Client: My target is ribonuclease VapC from a Caldilineaceae bacterium: MADSRICVDTDIVVDYLQGKHDAFINAILRFDACITSITLFELESVATLTTRQTQLLYQVYLAVNTLPFDDEAARHTARIMKEHRANERQLGLNDALVAGICVAAQVPLLTRKVRSFRYVEDLQVITPEDLAEI

The starting antibody Fv is: VH: EVQLVESGGNLVQPGGSLRLSCEVSGFTFSDSFMSWVRQAPGQGLEWLSIINDGDFIYYAESVKDRFTISRPDSKNTLYLQMNSLRAEDTGTYFCARIDKNGRNRKMVWGQGTTVTVSS VL: DIQMTQSPSSLSASVGDRVTITCQASQDVLNFLNWYQQKPGKAPKLLIYGASRLQTGVSSKFSGSGSGTHFTLTISSLQPEDIATYYCQQLFNIPLSFGGGTKVEIK

Structure prediction before any mutation:
Amino acid sequence: MADSRICVDTDIVVDYLQGKHDAFINAILRFDACITSITLFELESVATLTTRQTQLLYQVYLAVNTLPFDDEAARHTARIMKEHRANERQLGLNDALVAGICVAAQVPLLTRKVRSFRYVEDLQVITPEDLAEI
Amino acid sequence: EVQLVESGGNLVQPGGSLRLSCEVSGFTFSDSFMSWVRQAPGQGLEWLSIINDGDFIYYAESVKDRFTISRPDSKNTLYLQMNSLRAEDTGTYFCARIDKNGRNRKMVWGQGTTVTVSS
Amino acid sequence: DIQMTQSPSSLSASVGDRVTITCQASQDVLNFLNWYQQKPGKAPKLLIYGASRLQTGVSSKFSGSGSGTHFTLTISSLQPEDIATYYCQQLFNIPLSFGGGTKVEIK
């Protein structure tokens, strides 16, 4: 069976660590789940986790592969940031990097931050609500 | 083809030390979780430790603070440093690779290396 | 920690019999459950992954079913080469615990 990929944004992983499990669980059950190297960086930068949260994070790392920030991702990130600046639209650096990686890999992004990515036209955004209604 | 070859098993006295090695080939080592599993004679399988290519390391309580798992940069080798060995550490030690590719969580095993802790 | 309870601990069956082994998880492990065959002096061999998916090169006489907390391994027609100990393992979360094993023998 060929599995479609889905990229899980940092907010969904943080939800999982905080006991809001459904979106992440649905992603790993239904898709070949990934995170970006930016999400990996953000997760590794968390200063303090409880024992339970550490166990959940280990489950995340076991469940997903990491999409790299390569040359193609860098070019897409640069394009996305130029387009946003030219149109006076806001997109944080980390979100732009995540978007660039997902566009380069041609993988949809699962996130709650729909408004953050609304101007990235070649990125497919999926919400937890979208995933639950499938 | 995926291959995992353990070595370094030997006879040691209680309190002694031993380093096991696992040479890996046929897959991308940097994208794998690697694990050690042991089996005492006539007993079941006991999962001991896991490591990825970052800071994710975990040890079973039975070996915590005595055993150290490592995978040096740029090498296709997994190590298990075993210190303060006890008789109950006697067994066959298997190196294993865990495929973390989404829903396909497979564990592929080496042939094992035998450790005997006896006076 | 997730406990894996495997039953029976041993069984004897005749050549050609259908054999069923069960594995119970103390917590929901979804479908992250593997089955292994181990012959004396050998490393465990993967038979089934993801609860029901047959590993490449493994005979279709082996099948797995179940999800959540209850899982079964079935051998459709037992043969002498199937004498082994069979283990389940959950791969949902660390520690990646094994069942206690089921020794299968021929009468």

How does it sit?

Consultant: Structures and outcomes here are predictions, so experiments might show something different. Numbering is sequential along each chain; binder residues carry VH or VL, and the rest are the target's.

VH F33, VH F56 and VH Y58 cover a helical patch formed by target Y58, Y61 and L62. CDR-L3 meets Q55 and Q59, CDR-L1 lies against I25, I28 and L29, and VH R103 forms a salt bridge with D3.

Client: Is VH F33M/F56V a gain, a loss or neutral for binding?

Consultant: A large predicted loss. Together, these phenylalanines cover target Y58, Y61 and L62. Removing both rings probably strips away hydrophobic packing, though the variant has no reliable pose to confirm it.

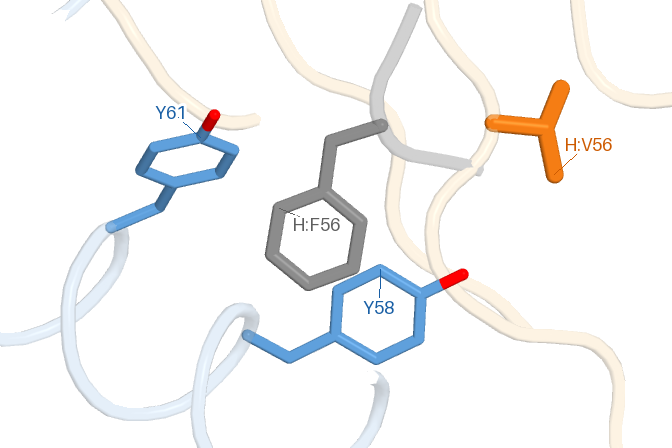
VH F56V laid onto the earlier pose near target Y58 and Y61, with the old side chain gray, the new orange and target residues blue. In every panel, a dashed line is a polar contact in that particular model; the description keeps to bonds found in a majority of the models.

Client: Would VH K100S leave binding unaffected?

Consultant: No, predicted binding drops. This CDR-H3 lysine rests against L62, whereas serine only grazes L62, V64 and N65, probably for lack of reach.

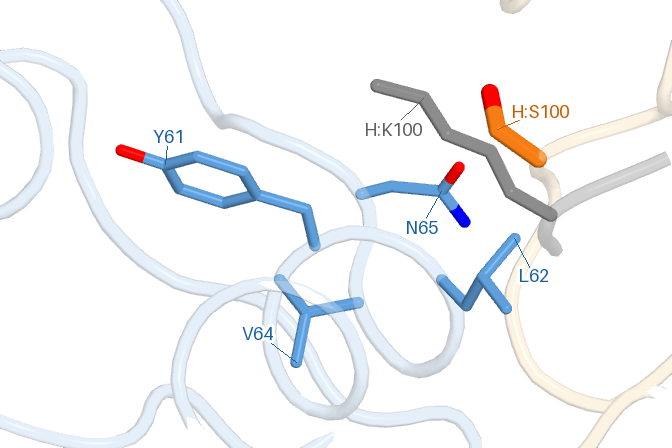
VH K100S with target Y61, L62, V64 and N65.

Client: Would you expect VL R53F to destabilise the complex?

Consultant: No, predicted stability stays about the same. Neither residue makes steady target contact from this CDR-L2 position, although VH R103 loses its packing on I28. The starting design remains the running best.

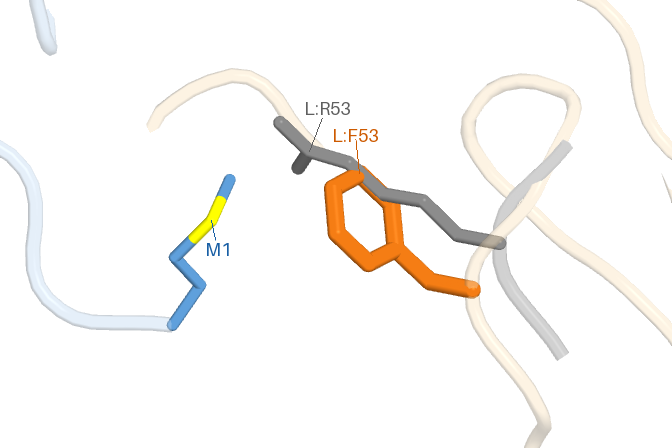
VL R53F with target M1.

Client: How would you label VH F56M?

Consultant: A predicted gain, and it becomes the running best. Methionine keeps this CDR-H2 position's contacts with target Y58 and Y61, adding T54, L57 and a backbone hydrogen bond to Y58. VH F33, VH I50 and VH N52 also gain contacts with that tyrosine. The flexible chain may fit the helix better than a rigid ring.

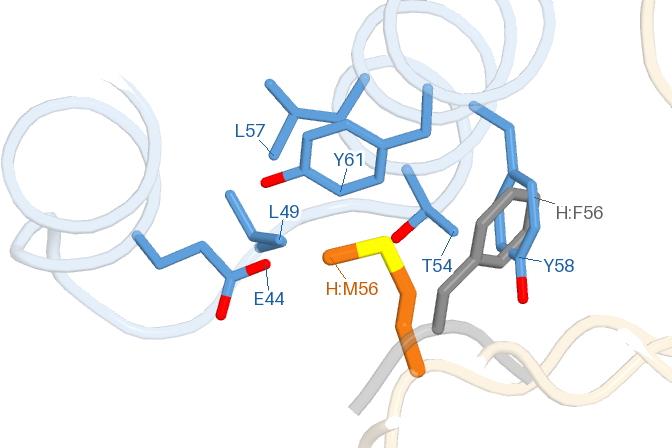
VH F56M with target T54, L57, Y58 and Y61.

Client: Is binding unchanged by adding VH N101S/G102R?

Consultant: No, predicted binding falls sharply. Both original CDR-H3 residues only skim the target, as does serine. Arginine gains a salt bridge with D3, but VH Y58, VH R103 and VH R105 lose packing on T51, F31 and A63, respectively. Replacing glycine may strain the loop, though neither substitution is tested alone.

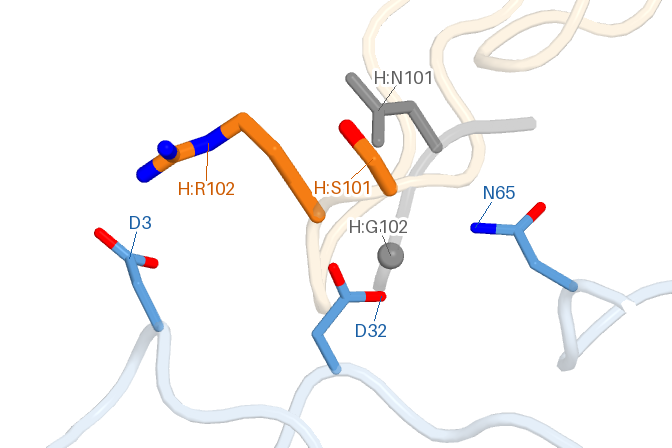
VH N101S/G102R with target D3, D32 and N65.

Client: Would VH M56W/K100I destabilise the complex?

Consultant: Yes, severely in the prediction, leaving no dependable pose. In the running best, the lysine hydrogen-bonds to N65 and the backbones of Y61 and V64, which isoleucine's side chain cannot do. Tryptophan may also be too bulky for methionine's niche.

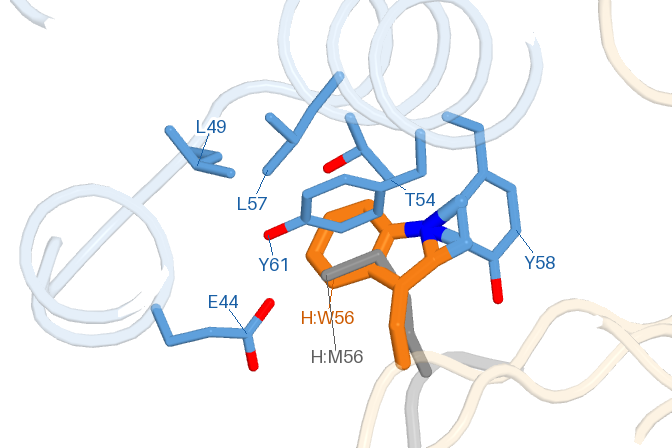
VH M56W with target T54, L57, Y58 and Y61.

Client: Gain, loss or neutral for VH F33T/VL N93Y?

Consultant: A large predicted loss. In CDR-H1, threonine gives up phenylalanine's packing on target Y58, Y61 and L62, while VH I50 and VH N52 also lose target Y58. In CDR-L3, tyrosine still touches Q59 but lacks asparagine's hydrogen bonds to the Q55 and Q59 backbones. Either substitution could be responsible.

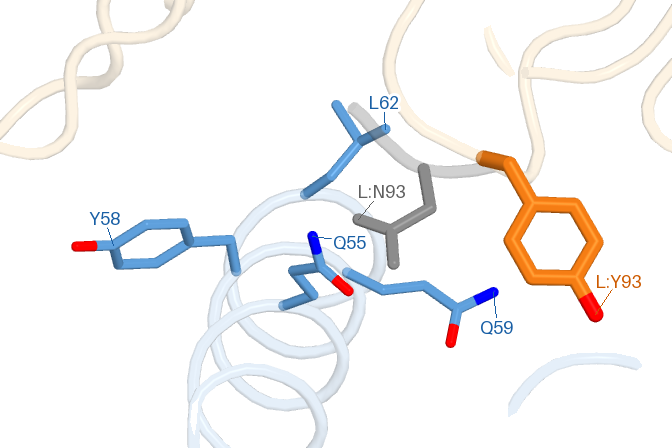
VL N93Y with target Q55, Y58, Q59 and L62.

Client: Is it true that VL P95V/L96G leaves binding unaffected?

Consultant: No, modelled binding drops steeply, and the pose is uncertain. The original residues only brush Q55 and L62, so direct contacts explain little. Proline and leucine may instead hold CDR-L3 in shape.

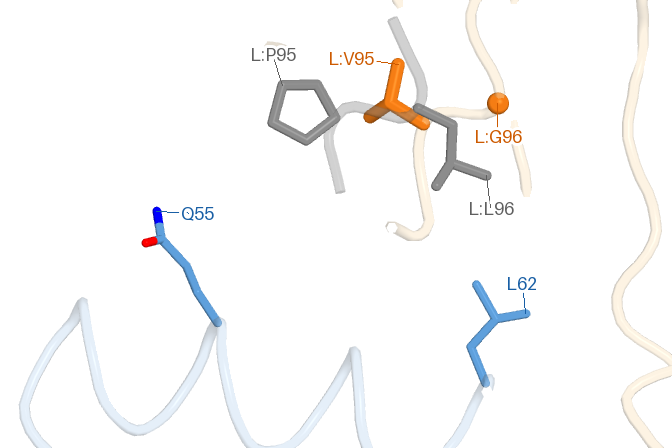
VL P95V/L96G with target Q55 and L62.

Client: Do you expect VH G54L/VL N31F to weaken the complex?

Consultant: No, it is predicted to be more stable, and both substitutions join the running best. Leucine reaches L40 and Y61 from CDR-H2, where glycine has no steady contact. In CDR-L1, phenylalanine turns a glancing touch on L29 into packing. VL L30 also gains I28, and VL F92 gains I25. Greater hydrophobic burial plausibly helps, though the credit cannot be divided.

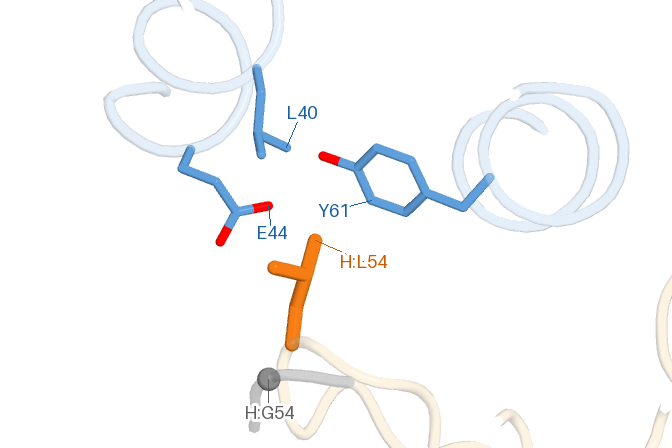
VH G54L with target L40, E44 and Y61.

Client: Which label fits VH I50E/VL L91V?

Consultant: A large predicted loss, with no trustworthy pose. The CDR-H2 isoleucine lies against target Y58, where burying a charged glutamate would probably be costly. The CDR-L3 leucine hardly reaches L62, but shortening it might disturb the loop.

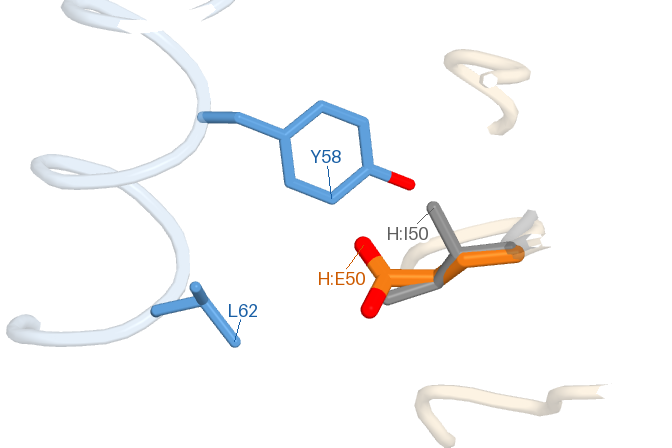
VH I50E laid onto the earlier pose, with target Y58 and L62.

Client: Would binding stay the same with VH Y58H/R103V?

Consultant: No, it is predicted to fall greatly. Histidine loses the CDR-H2 tyrosine's packing and hydrogen bond with Q55. Valine only grazes the target, forfeiting the CDR-H3 arginine's salt bridge to D3 and hydrogen bond to the L29 backbone. Both replacements seem too short, and valine lacks the charge.

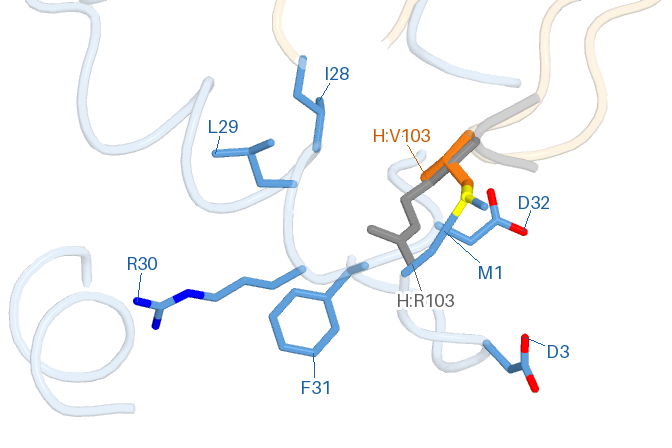
VH R103V with target D3, I28, L29, F31 and D32.

Client: Should VL N93H/I94W destabilise the complex?

Consultant: Yes, the predicted destabilisation is large. Histidine hydrogen-bonds to Q59 but loses asparagine's bonds to the target backbone. Tryptophan loses isoleucine's hold on target Q55 and Y58. The pose shifts, perhaps to accommodate the bulk, separating VH F33, VH I50 and VH N52 from their contacts with target Y58.

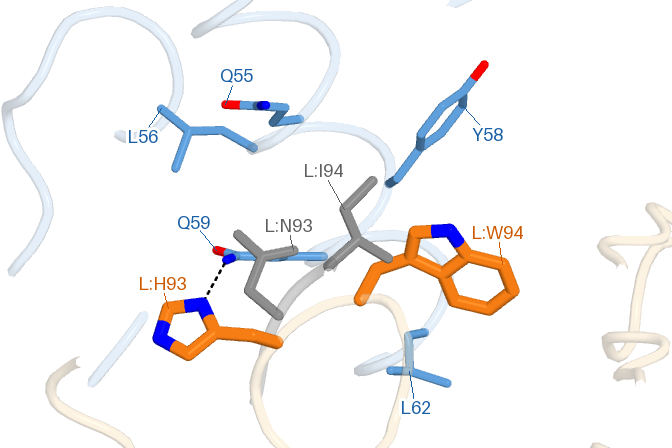
VL N93H/I94W with target Q55, Y58 and Q59.

Client: Is VL L30F/N93D a gain, a loss or neutral?

Consultant: A predicted gain, so both enter the running best. Phenylalanine keeps leucine's contacts with I25 and L29, while VL F32 takes over I28. Aspartate hydrogen-bonds to Q59 and stays packed against it, although asparagine's bonds to the target backbone disappear, as does the bond from VH R105 to Q59. These exchanges do not clearly explain the improvement.

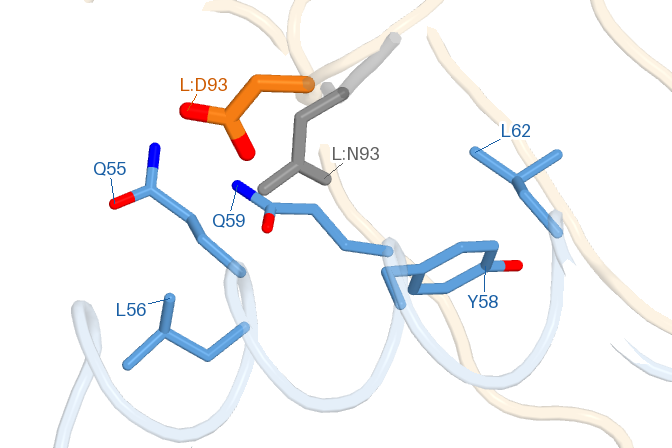
VL N93D with target Q55, Y58 and Q59.

Client: Does VH M107E/VL I94P leave binding as it is?

Consultant: No, expected binding drops heavily. Neither residue at VH 107 makes steady target contact. Proline, lacking an amide hydrogen, loses isoleucine's backbone hydrogen bond to Q55 and lies against L62 instead of target Q55 and Y58. That may drive the accompanying shift in pose, though glutamate could contribute indirectly.

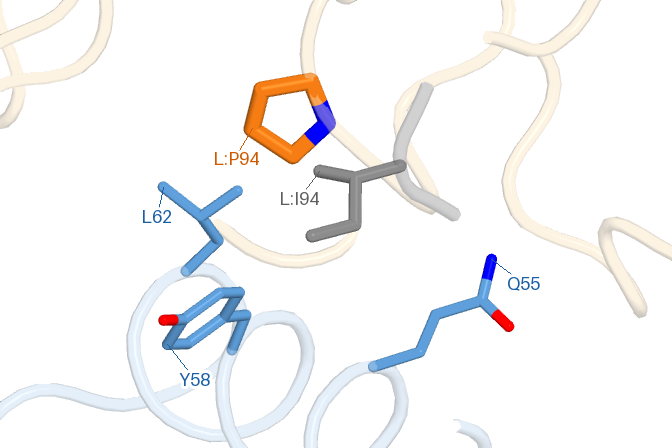
VL I94P with target Q55, Y58 and L62.

Client: Which design is best overall?

Consultant: The one carrying VH G54L/F56M and VL L30F/N31F/N93D, predicted to bind far better than the start: VH: EVQLVESGGNLVQPGGSLRLSCEVSGFTFSDSFMSWVRQAPGQGLEWLSIINDLDMIYYAESVKDRFTISRPDSKNTLYLQMNSLRAEDTGTYFCARIDKNGRNRKMVWGQGTTVTVSS VL: DIQMTQSPSSLSASVGDRVTITCQASQDVFFFLNWYQQKPGKAPKLLIYGASRLQTGVSSKFSGSGSGTHFTLTISSLQPEDIATYYCQQLFDIPLSFGGGTKVEIK

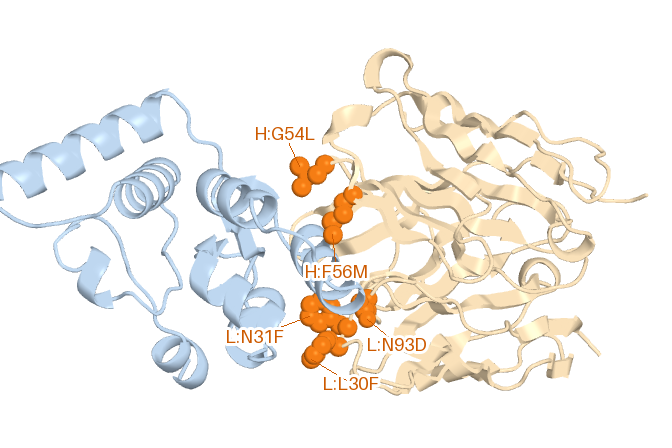
The final complex, with the target pale blue, the binder pale orange and side chains differing from the start as orange spheres.

Client: What does this target want from a binder?

Consultant: The predictions favor hydrophobic cover on two helical patches. Around target Y58, Y61 and L62, that means an aromatic at VH 33, aliphatic residues at VH 50, VH 54 and VL 94, and flexible methionine at VH 56. Over I25, I28 and L29, it means phenylalanines at VL 30 to 32.

Around these patches, they favor long, positive side chains at VH 100 and VH 103, tyrosine at VH 58 facing Q55, and a small hydrogen-bonding residue at VL 93 facing Q59. They disfavor shortening those long side chains, charge at VH 50, tryptophan at VH 56 or VL 94, proline at VL 94, and replacing the possibly loop-shaping VH G102 or VL P95. Most of this rests on paired substitutions; only the preferences for methionine over phenylalanine at VH 56 and lysine over serine at VH 100 are isolated.